Nanobody variants against a Bacteroidales DUF3791 domain-containing protein

The site on this target, a DUF3791 domain-containing protein from Bacteroidales, posed a problem of mixed chemistry. Its largely helical surface placed methionine, aliphatic side chains and tyrosine rings close to arginine and lysine, so a binder had to accommodate both groups that tend to avoid water and charges that are costly to remove from it. Every structure and binding effect described here was predicted by computation, and none was measured.

Target sequence: MNSDILRDKAEYLMSLISHFAERNGLSVPQAYRYVKRYGGICLVDEHYDIMHTLSFTDALGSMTMYMKRQGGAVG

Starting nanobody (VHH) sequence: QVQLQESGGGLVQAGGSLRLSCTTSGRTSSIDIISWFRQAPGEEREFVGAIFLELGVTDYADSVKGRFTISRDNAKNTFYLQMNSLKTEDTAVYYCAAELDDTVDPGEPPDYWGQGTQVTVSS

Backbone model:
Amino acid sequence: MNSDILRDKAEYLMSLISHFAERNGLSVPQAYRYVKRYGGICLVDEHYDIMHTLSFTDALGSMTMYMKRQGGAVG
Amino acid sequence: QVQLQESGGGLVQAGGSLRLSCTTSGRTSSIDIISWFRQAPGEEREFVGAIFLELGVTDYADSVKGRFTISRDNAKNTFYLQMNSLKTEDTAVYYCAAELDDTVDPGEPPDYWGQGTQVTVSS
């Protein structure tokens, strides 16, 4: 990871993960592992340009729903 | 397997600084997250902060933001928790923990833990 764009994506992703953790009673590391397992990291990496133009609540909701479709039980 | 050992704990005056170390050994190339937790007597273990190695970012509990910083050495086998502006409320046993790059279910604790190092902040 060595570009300003990659850093911006990583910080955005960590904000989503931190809020997902808070919303669901998880620690941040637990939330990170869940998000990674159920495709949330790939989702954000692939759709960053659109996602970060949404409200944060909408982006978090979209990621949560996507992960549920991938087999996750949280949210 | 990964082994973790904390060091650097001790007694320090309020307002002071202390640097903890977490030395990792074993299959260290698989580590994805190094976390710091702390536990005061009679309390539940509390998240302090983490470095997410693949992402290259850090995250901190609100109670320590702006005062604590996580870093790593050039060899990548030692991680540091720099604690500045210490308060008596920071008194606890501090643990480092490692999570590997494997996928896990939500709610699982970190895979590997150190033995802890005592930090005592006196007024």

Numbering is sequential along each chain and follows no antibody scheme. In the starting model, the binder's CDR1 lay against target Pro29, Tyr32 and Lys36, while CDR2 extended from Tyr32 and Lys36 to the helix carrying Leu13 and Met14. CDR3 met target Gln30, Arg33, Tyr34 and Arg37, and framework Phe47 rested on target Val28 and Pro29. Each step made one edit to the best design so far and was compared with it. Only improvements were carried forward.

Step 1. With p.Asp32Tyr in CDR1, the modelled interface deteriorated. The binder's aspartate had formed a salt bridge with target Lys36 and a hydrogen bond with target Tyr32. The variant could not be placed reliably on the target, so its contacts were unknown, but loss of the negative charge was a plausible cause.

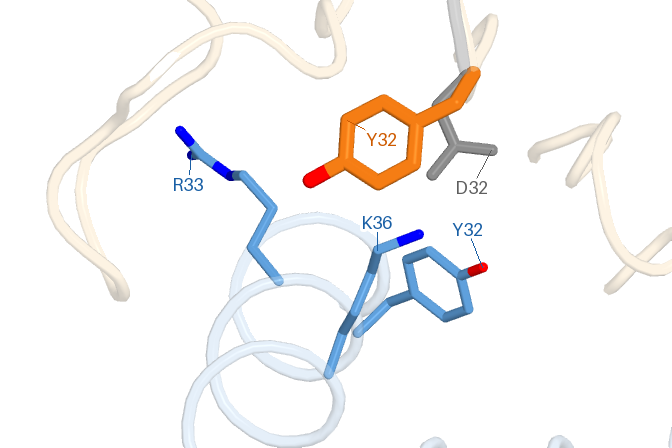
The p.Asp32Tyr edit, with the old side chain in gray, the new one in orange, and target Tyr32, Arg33 and Lys36 in blue. Here and below, any dashes link polar atoms that lie close in one sampled model; some don't hold up in repeat predictions, and the text doesn't count them.

Step 2. The modelled interface deteriorated after p.Ile33Phe, at the next CDR1 position. Isoleucine had nestled against target Pro29 and Tyr32, whereas the phenylalanine variant gave no dependable binding geometry. A larger, rigid ring may have been a poor fit for that space.

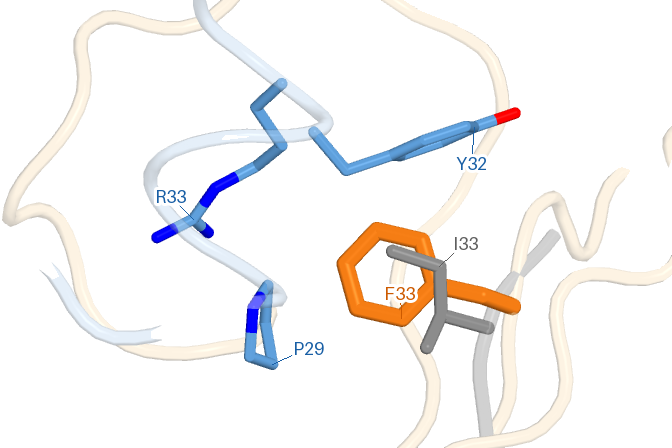
The p.Ile33Phe edit beside target Pro29, Tyr32 and Arg33.

Step 3. In CDR3, p.Gly107Leu improved the modelled interface and was carried forward. Glycine had offered only a backbone hydrogen bond to target Gln30. Leucine preserved that bond and laid its side chain against target Leu26 and Tyr34, so the gain probably came from covering nonpolar surface that glycine could not reach.

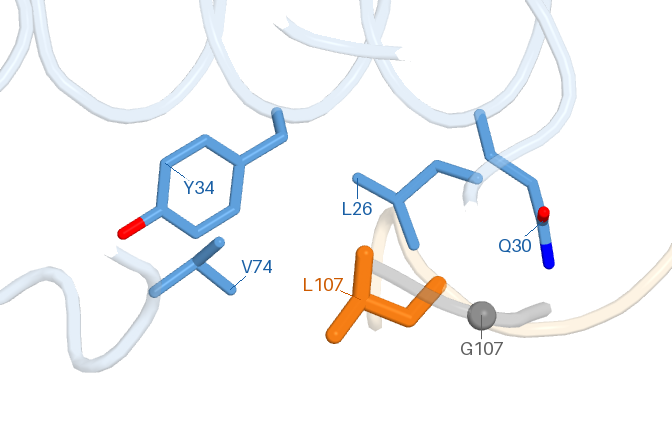
The p.Gly107Leu edit with target Leu26, Gln30, Tyr34 and Val74.

Step 4. Shortening a CDR3 acid through p.Glu99Asp improved the modelled interface, and the edit was kept. Both glutamate and aspartate lay against target Arg33 and formed a salt bridge with it, so the contacts did not explain the difference. The shorter side chain may have held the same charge pair while giving up less flexibility.

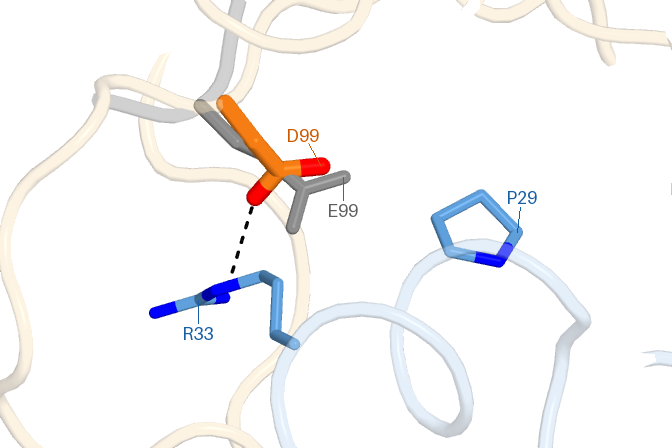
The p.Glu99Asp edit near target Pro29 and Arg33.

Step 5. The CDR3 edit p.Thr103Ser left the modelled interface essentially unchanged. In the best design so far, threonine had no persistent contact with the target, while serine made a hydrogen bond to target Arg33. An exposed hydrogen bond often just replaces one to water, which could explain the lack of benefit. Threonine stayed.

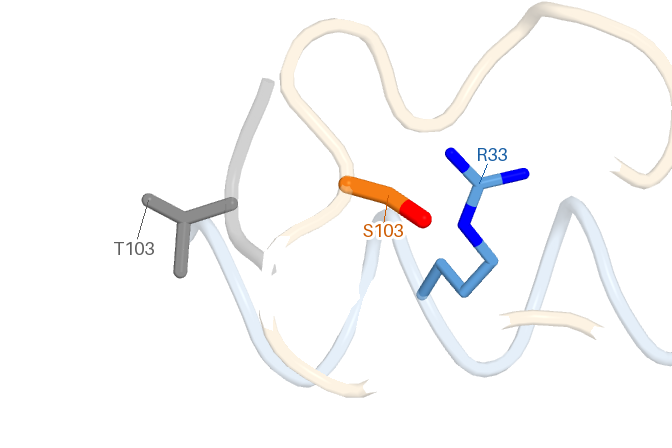
The p.Thr103Ser edit near target Arg33, with the old binder superimposed on the new pose.

Step 6. When p.Phe52Ile was made in CDR2, the modelled interface deteriorated. Phenylalanine had spanned target Met14, Val28 and Tyr32, but isoleucine reached only Tyr32. Nearby contacts also shifted: binder Ala50 met target Pro29, and binder Asp59 met target Val28 as framework Phe47 lost it. These adjustments apparently could not replace a broad ring lying across the nonpolar patch.

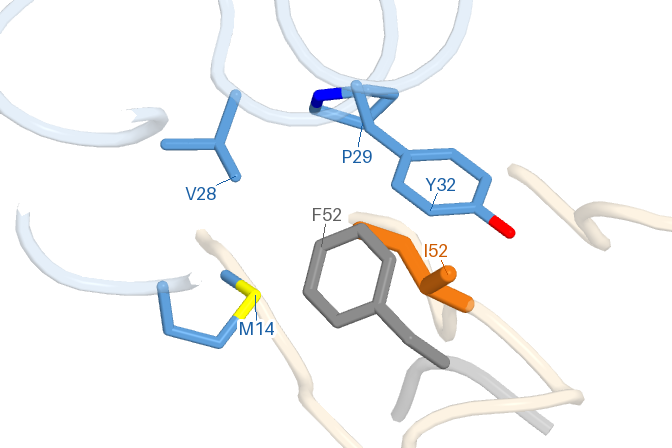
The p.Phe52Ile edit among target Met14, Val28, Pro29 and Tyr32.

Step 7. The edit p.Leu55Glu, also in CDR2, caused the modelled interface to deteriorate. Leucine had touched target Leu13, Met14 and Tyr32. Glutamate retained only Tyr32, to which it added a hydrogen bond, and binder Asp59 gained contact with target Val28. The likely cost was bringing a carboxylate, which prefers water, next to a hydrophobic patch.

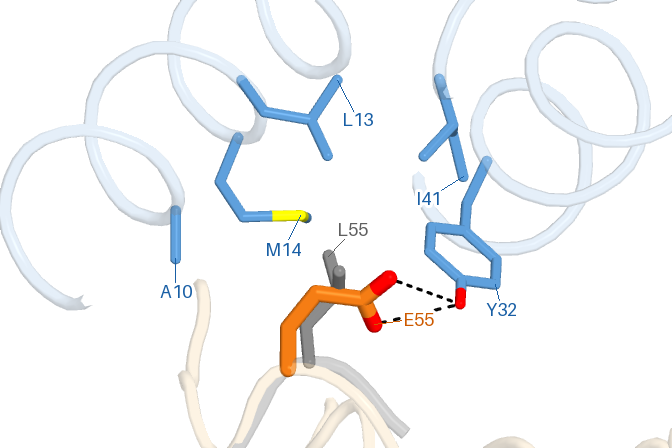
The p.Leu55Glu edit with target Ala10, Leu13, Met14, Tyr32 and Ile41.

Step 8. After p.Ser35Gly in CDR1, the modelled interface deteriorated. Serine had only grazed target Pro29, and glycine made no lasting contact, but binder Ile33 also lost its contact with target Arg33. This suggested an indirect role, with serine supporting the shape of CDR1 better than the more flexible glycine.

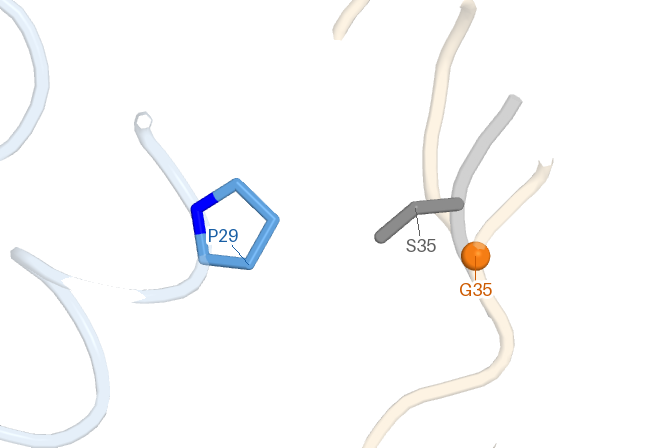
The p.Ser35Gly edit near target Pro29.

Step 9. The modelled interface deteriorated with p.Pro106Asn in CDR3. Proline had rested against target Arg33, Tyr34 and Arg37, and asparagine no longer reached Arg37. Binder Leu107 also parted from target Tyr34, and binder Ile33 from target Arg33. Because proline restricts the backbone, it may have positioned its neighbours as well as supplying a contact surface of its own.

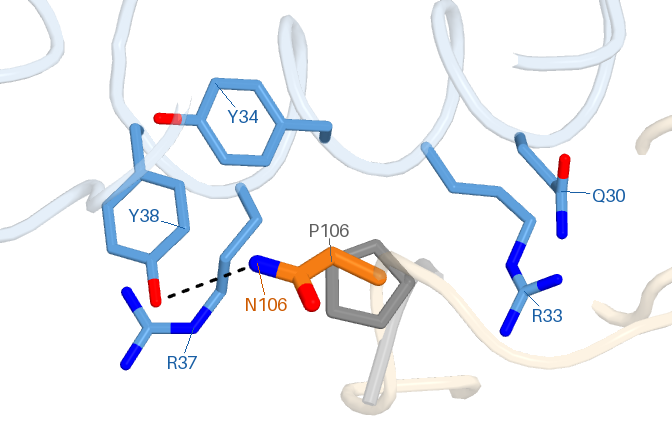
The p.Pro106Asn edit with target Gln30, Arg33, Tyr34, Arg37 and Tyr38.

Step 10. Introducing p.Asp105Trp into CDR3 made little difference to the modelled interface, and aspartate was retained. Either residue merely brushed target Arg33. Tolerance of such a large change in size and charge suggested that this side chain lay mostly outside the interface.

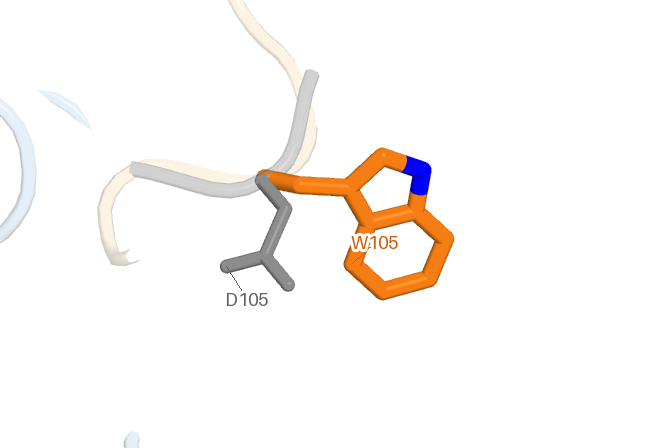
The p.Asp105Trp edit, with no target residue close enough to be drawn.

Step 11. With p.Leu55Gly, the modelled interface deteriorated sharply. The edit removed the CDR2 side chain that had covered target Leu13, Met14 and Tyr32, and no trustworthy arrangement of the complex emerged. Lost hydrophobic contact and a looser loop could both have contributed.

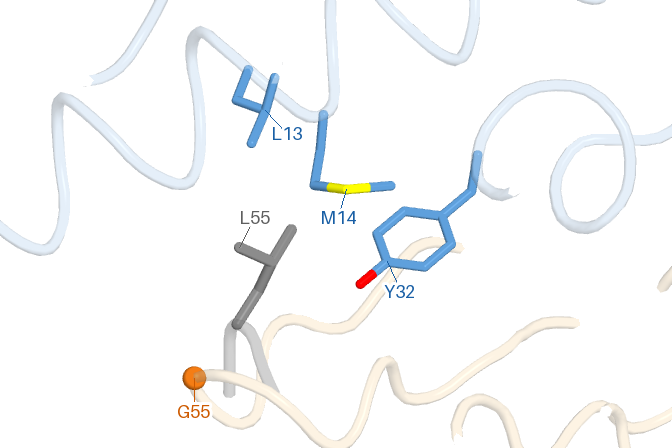
The p.Leu55Gly edit beside target Leu13, Met14 and Tyr32.

Step 12. The CDR1 edit p.Asp32Trp brought a large deterioration in the modelled interface. Aspartate had touched target Tyr32 and paired with the charge of Lys36. Tryptophan spread over target Tyr32, Arg33 and Lys36 but could not form the salt bridge. Together with step 1, this suggested that aromatic bulk was a poor substitute for an acid here, even when it touched more of the target.

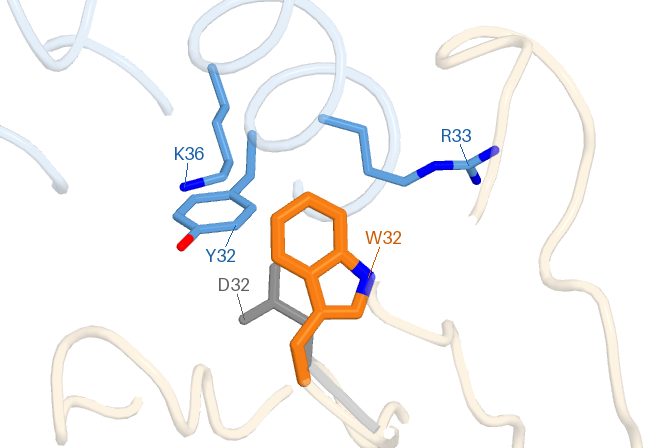
The p.Asp32Trp edit with target Tyr32, Arg33 and Lys36.

Step 13. Following p.Leu55Val, the modelled interface held about level, so leucine stayed. Valine kept target Tyr32 but gave up Leu13 and Met14. Glutamate had lost those same contacts and fared worse, so their loss alone was unlikely to explain step 7. Taken with the glycine result, this pointed to a need for a nonpolar side chain at this CDR2 position, with some latitude in length.

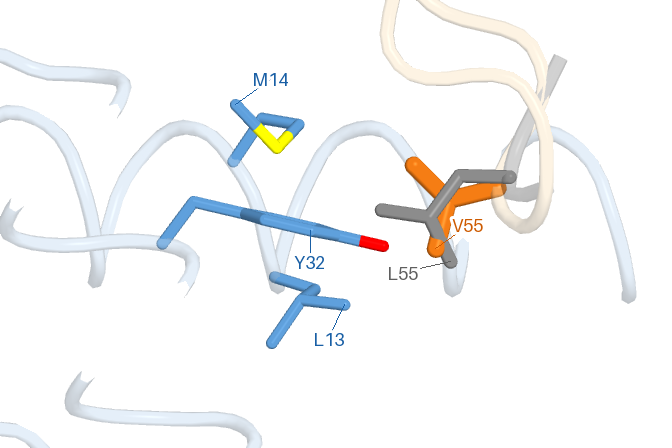
The p.Leu55Val edit near target Leu13, Met14 and Tyr32.

Step 14. The modelled interface was much the same after p.Asp32Glu, and the edit was not kept. Like aspartate, glutamate lay against target Tyr32 and formed a salt bridge with Lys36. Set beside the aromatic variants, this supported the inference that charge mattered more than exact reach at this CDR1 position.

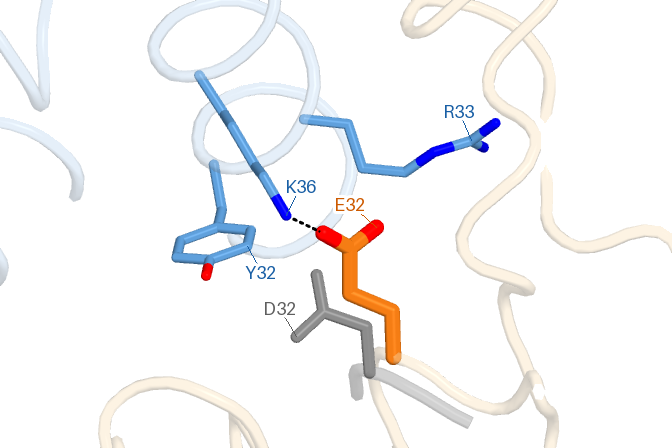
The p.Asp32Glu edit beside target Tyr32, Arg33 and Lys36.

Step 15. In CDR2, p.Asp59Trp improved the modelled interface and joined the edits from steps 3 and 4. Aspartate had touched only target Met14. Tryptophan extended across target Met14, Ser15, Ser18 and Val28 and formed a hydrogen bond to Ser18, although binder Phe52 lost contact with Val28. The indole probably suited this partly polar surface because it combines a wide nonpolar face with a hydrogen bond donor.

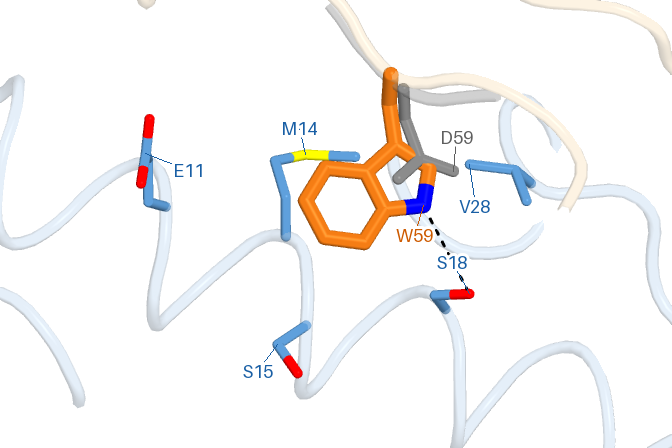
The p.Asp59Trp edit with target Glu11, Met14, Ser15, Ser18 and Val28.

Step 16. Adding a hydroxyl through p.Phe52Tyr made the modelled interface deteriorate. Both rings sat against target Met14 and Tyr32, so the contacts offered no explanation. The hydroxyl may have crowded this part of the CDR2 interface or been buried without a partner.

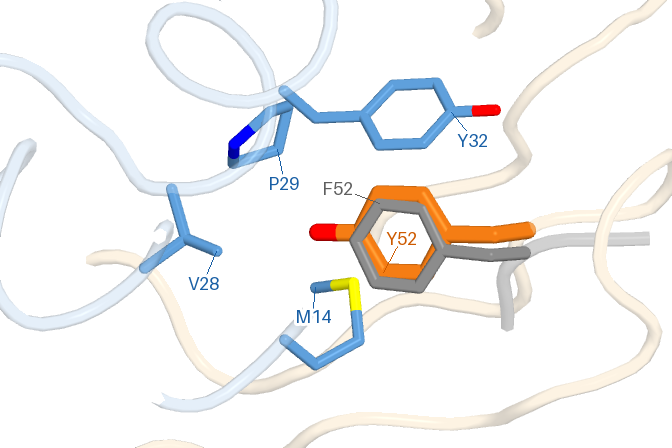
The p.Phe52Tyr edit among target Met14, Val28, Pro29 and Tyr32.

Step 17. With p.Glu108Gly in CDR3, the modelled interface improved, and the variant became the best design so far. Glutamate had engaged target Arg33 through a backbone hydrogen bond, without a salt bridge. Glycine kept that bond and added a backbone hydrogen bond to target Gln30. Its conformational freedom may have let the main chain settle more closely against the helix.

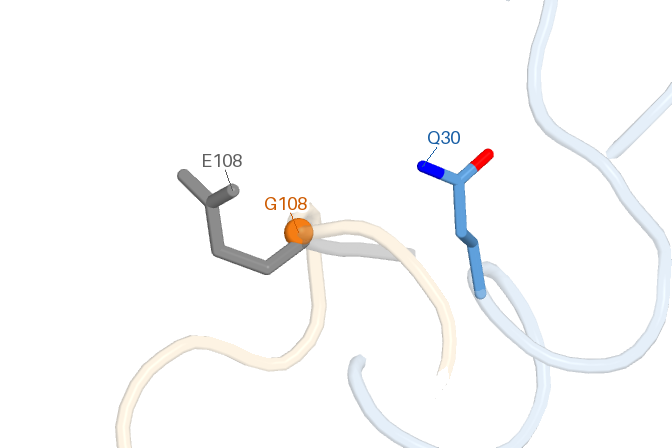
The p.Glu108Gly edit near target Gln30.

Step 18. The neighbouring edit p.Pro109Tyr led the modelled interface to deteriorate. Proline and tyrosine each made only glancing contact with target Arg33, leaving the result unexplained by direct interactions. Proline may have helped to maintain the shape of CDR3.

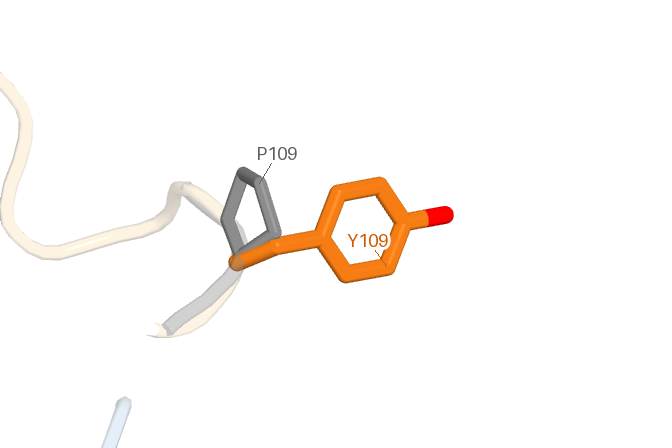
The p.Pro109Tyr edit, with no target residue near enough to be shown.

Step 19. The modelled interface deteriorated severely after p.Phe52Val. Phenylalanine had bridged target Met14 and Tyr32, while valine touched only Tyr32. Elsewhere in CDR2, Leu55 lost target Leu13, and Trp59 gained target Val28 but lost Ser15 and Ser18. With the isoleucine and tyrosine results, this suggested that a large, wholly nonpolar ring fitted best and helped to seat the surrounding loop.

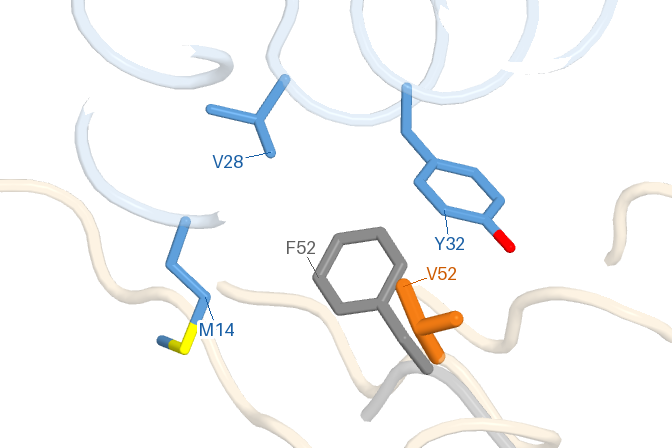
The p.Phe52Val edit with target Met14, Val28 and Tyr32.

The best design overall carried p.Asp59Trp + p.Glu99Asp + p.Gly107Leu + p.Glu108Gly. Its modelled interface was greatly improved over that of the starting design and was predicted with confidence.

Final nanobody sequence: QVQLQESGGGLVQAGGSLRLSCTTSGRTSSIDIISWFRQAPGEEREFVGAIFLELGVTWYADSVKGRFTISRDNAKNTFYLQMNSLKTEDTAVYYCAADLDDTVDPLGPPDYWGQGTQVTVSS

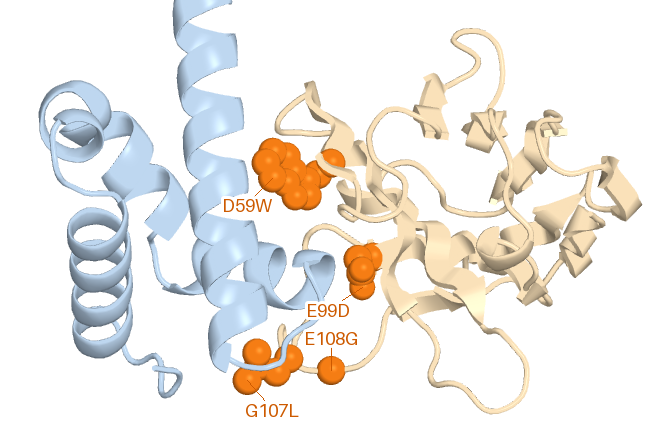
The whole final complex, with the target in pale blue, the binder in pale orange and the side chains that differ from the start as orange spheres.

On the target's nonpolar surface, the predictions favored hydrophobic side chains matched to the available space. In the final model, binder Phe52 lay across target Met14 and Tyr32, and Trp59 covered target Met14, Ser15 and Ser18. Binder Leu55, for which valine was an acceptable substitute, met target Leu13, while Ile33 sat against target Pro29, Tyr32 and Arg33. Binder Leu107 reached target Leu26, Tyr34 and Val74. Binder Val57 and framework Phe37 and Phe47 added further packing but were never varied.

Around the target's basic and polar residues, the predictions favored well-placed acids and a closely fitted CDR3 backbone. Either aspartate or glutamate served at binder position 32 opposite target Lys36, which also paired with the untested binder Glu54. Aspartate was preferred at binder position 99 opposite target Arg33. Binder Pro106 lay along target Arg33, Tyr34 and Arg37, and the stretch from Pro106 to Gly108 supplied backbone hydrogen bonds to target Gln30 and Arg33.

The predictions disfavored aromatic replacements at binder positions 32 and 33, a smaller or hydroxylated side chain at 52, and an acid or glycine at 55. They also favored keeping binder Ser35, Pro106 and Pro109, even though Ser35 and Pro109 scarcely met the target. The edits tried at binder positions 103 and 105 made little difference, so those positions appeared to leave some room for variation.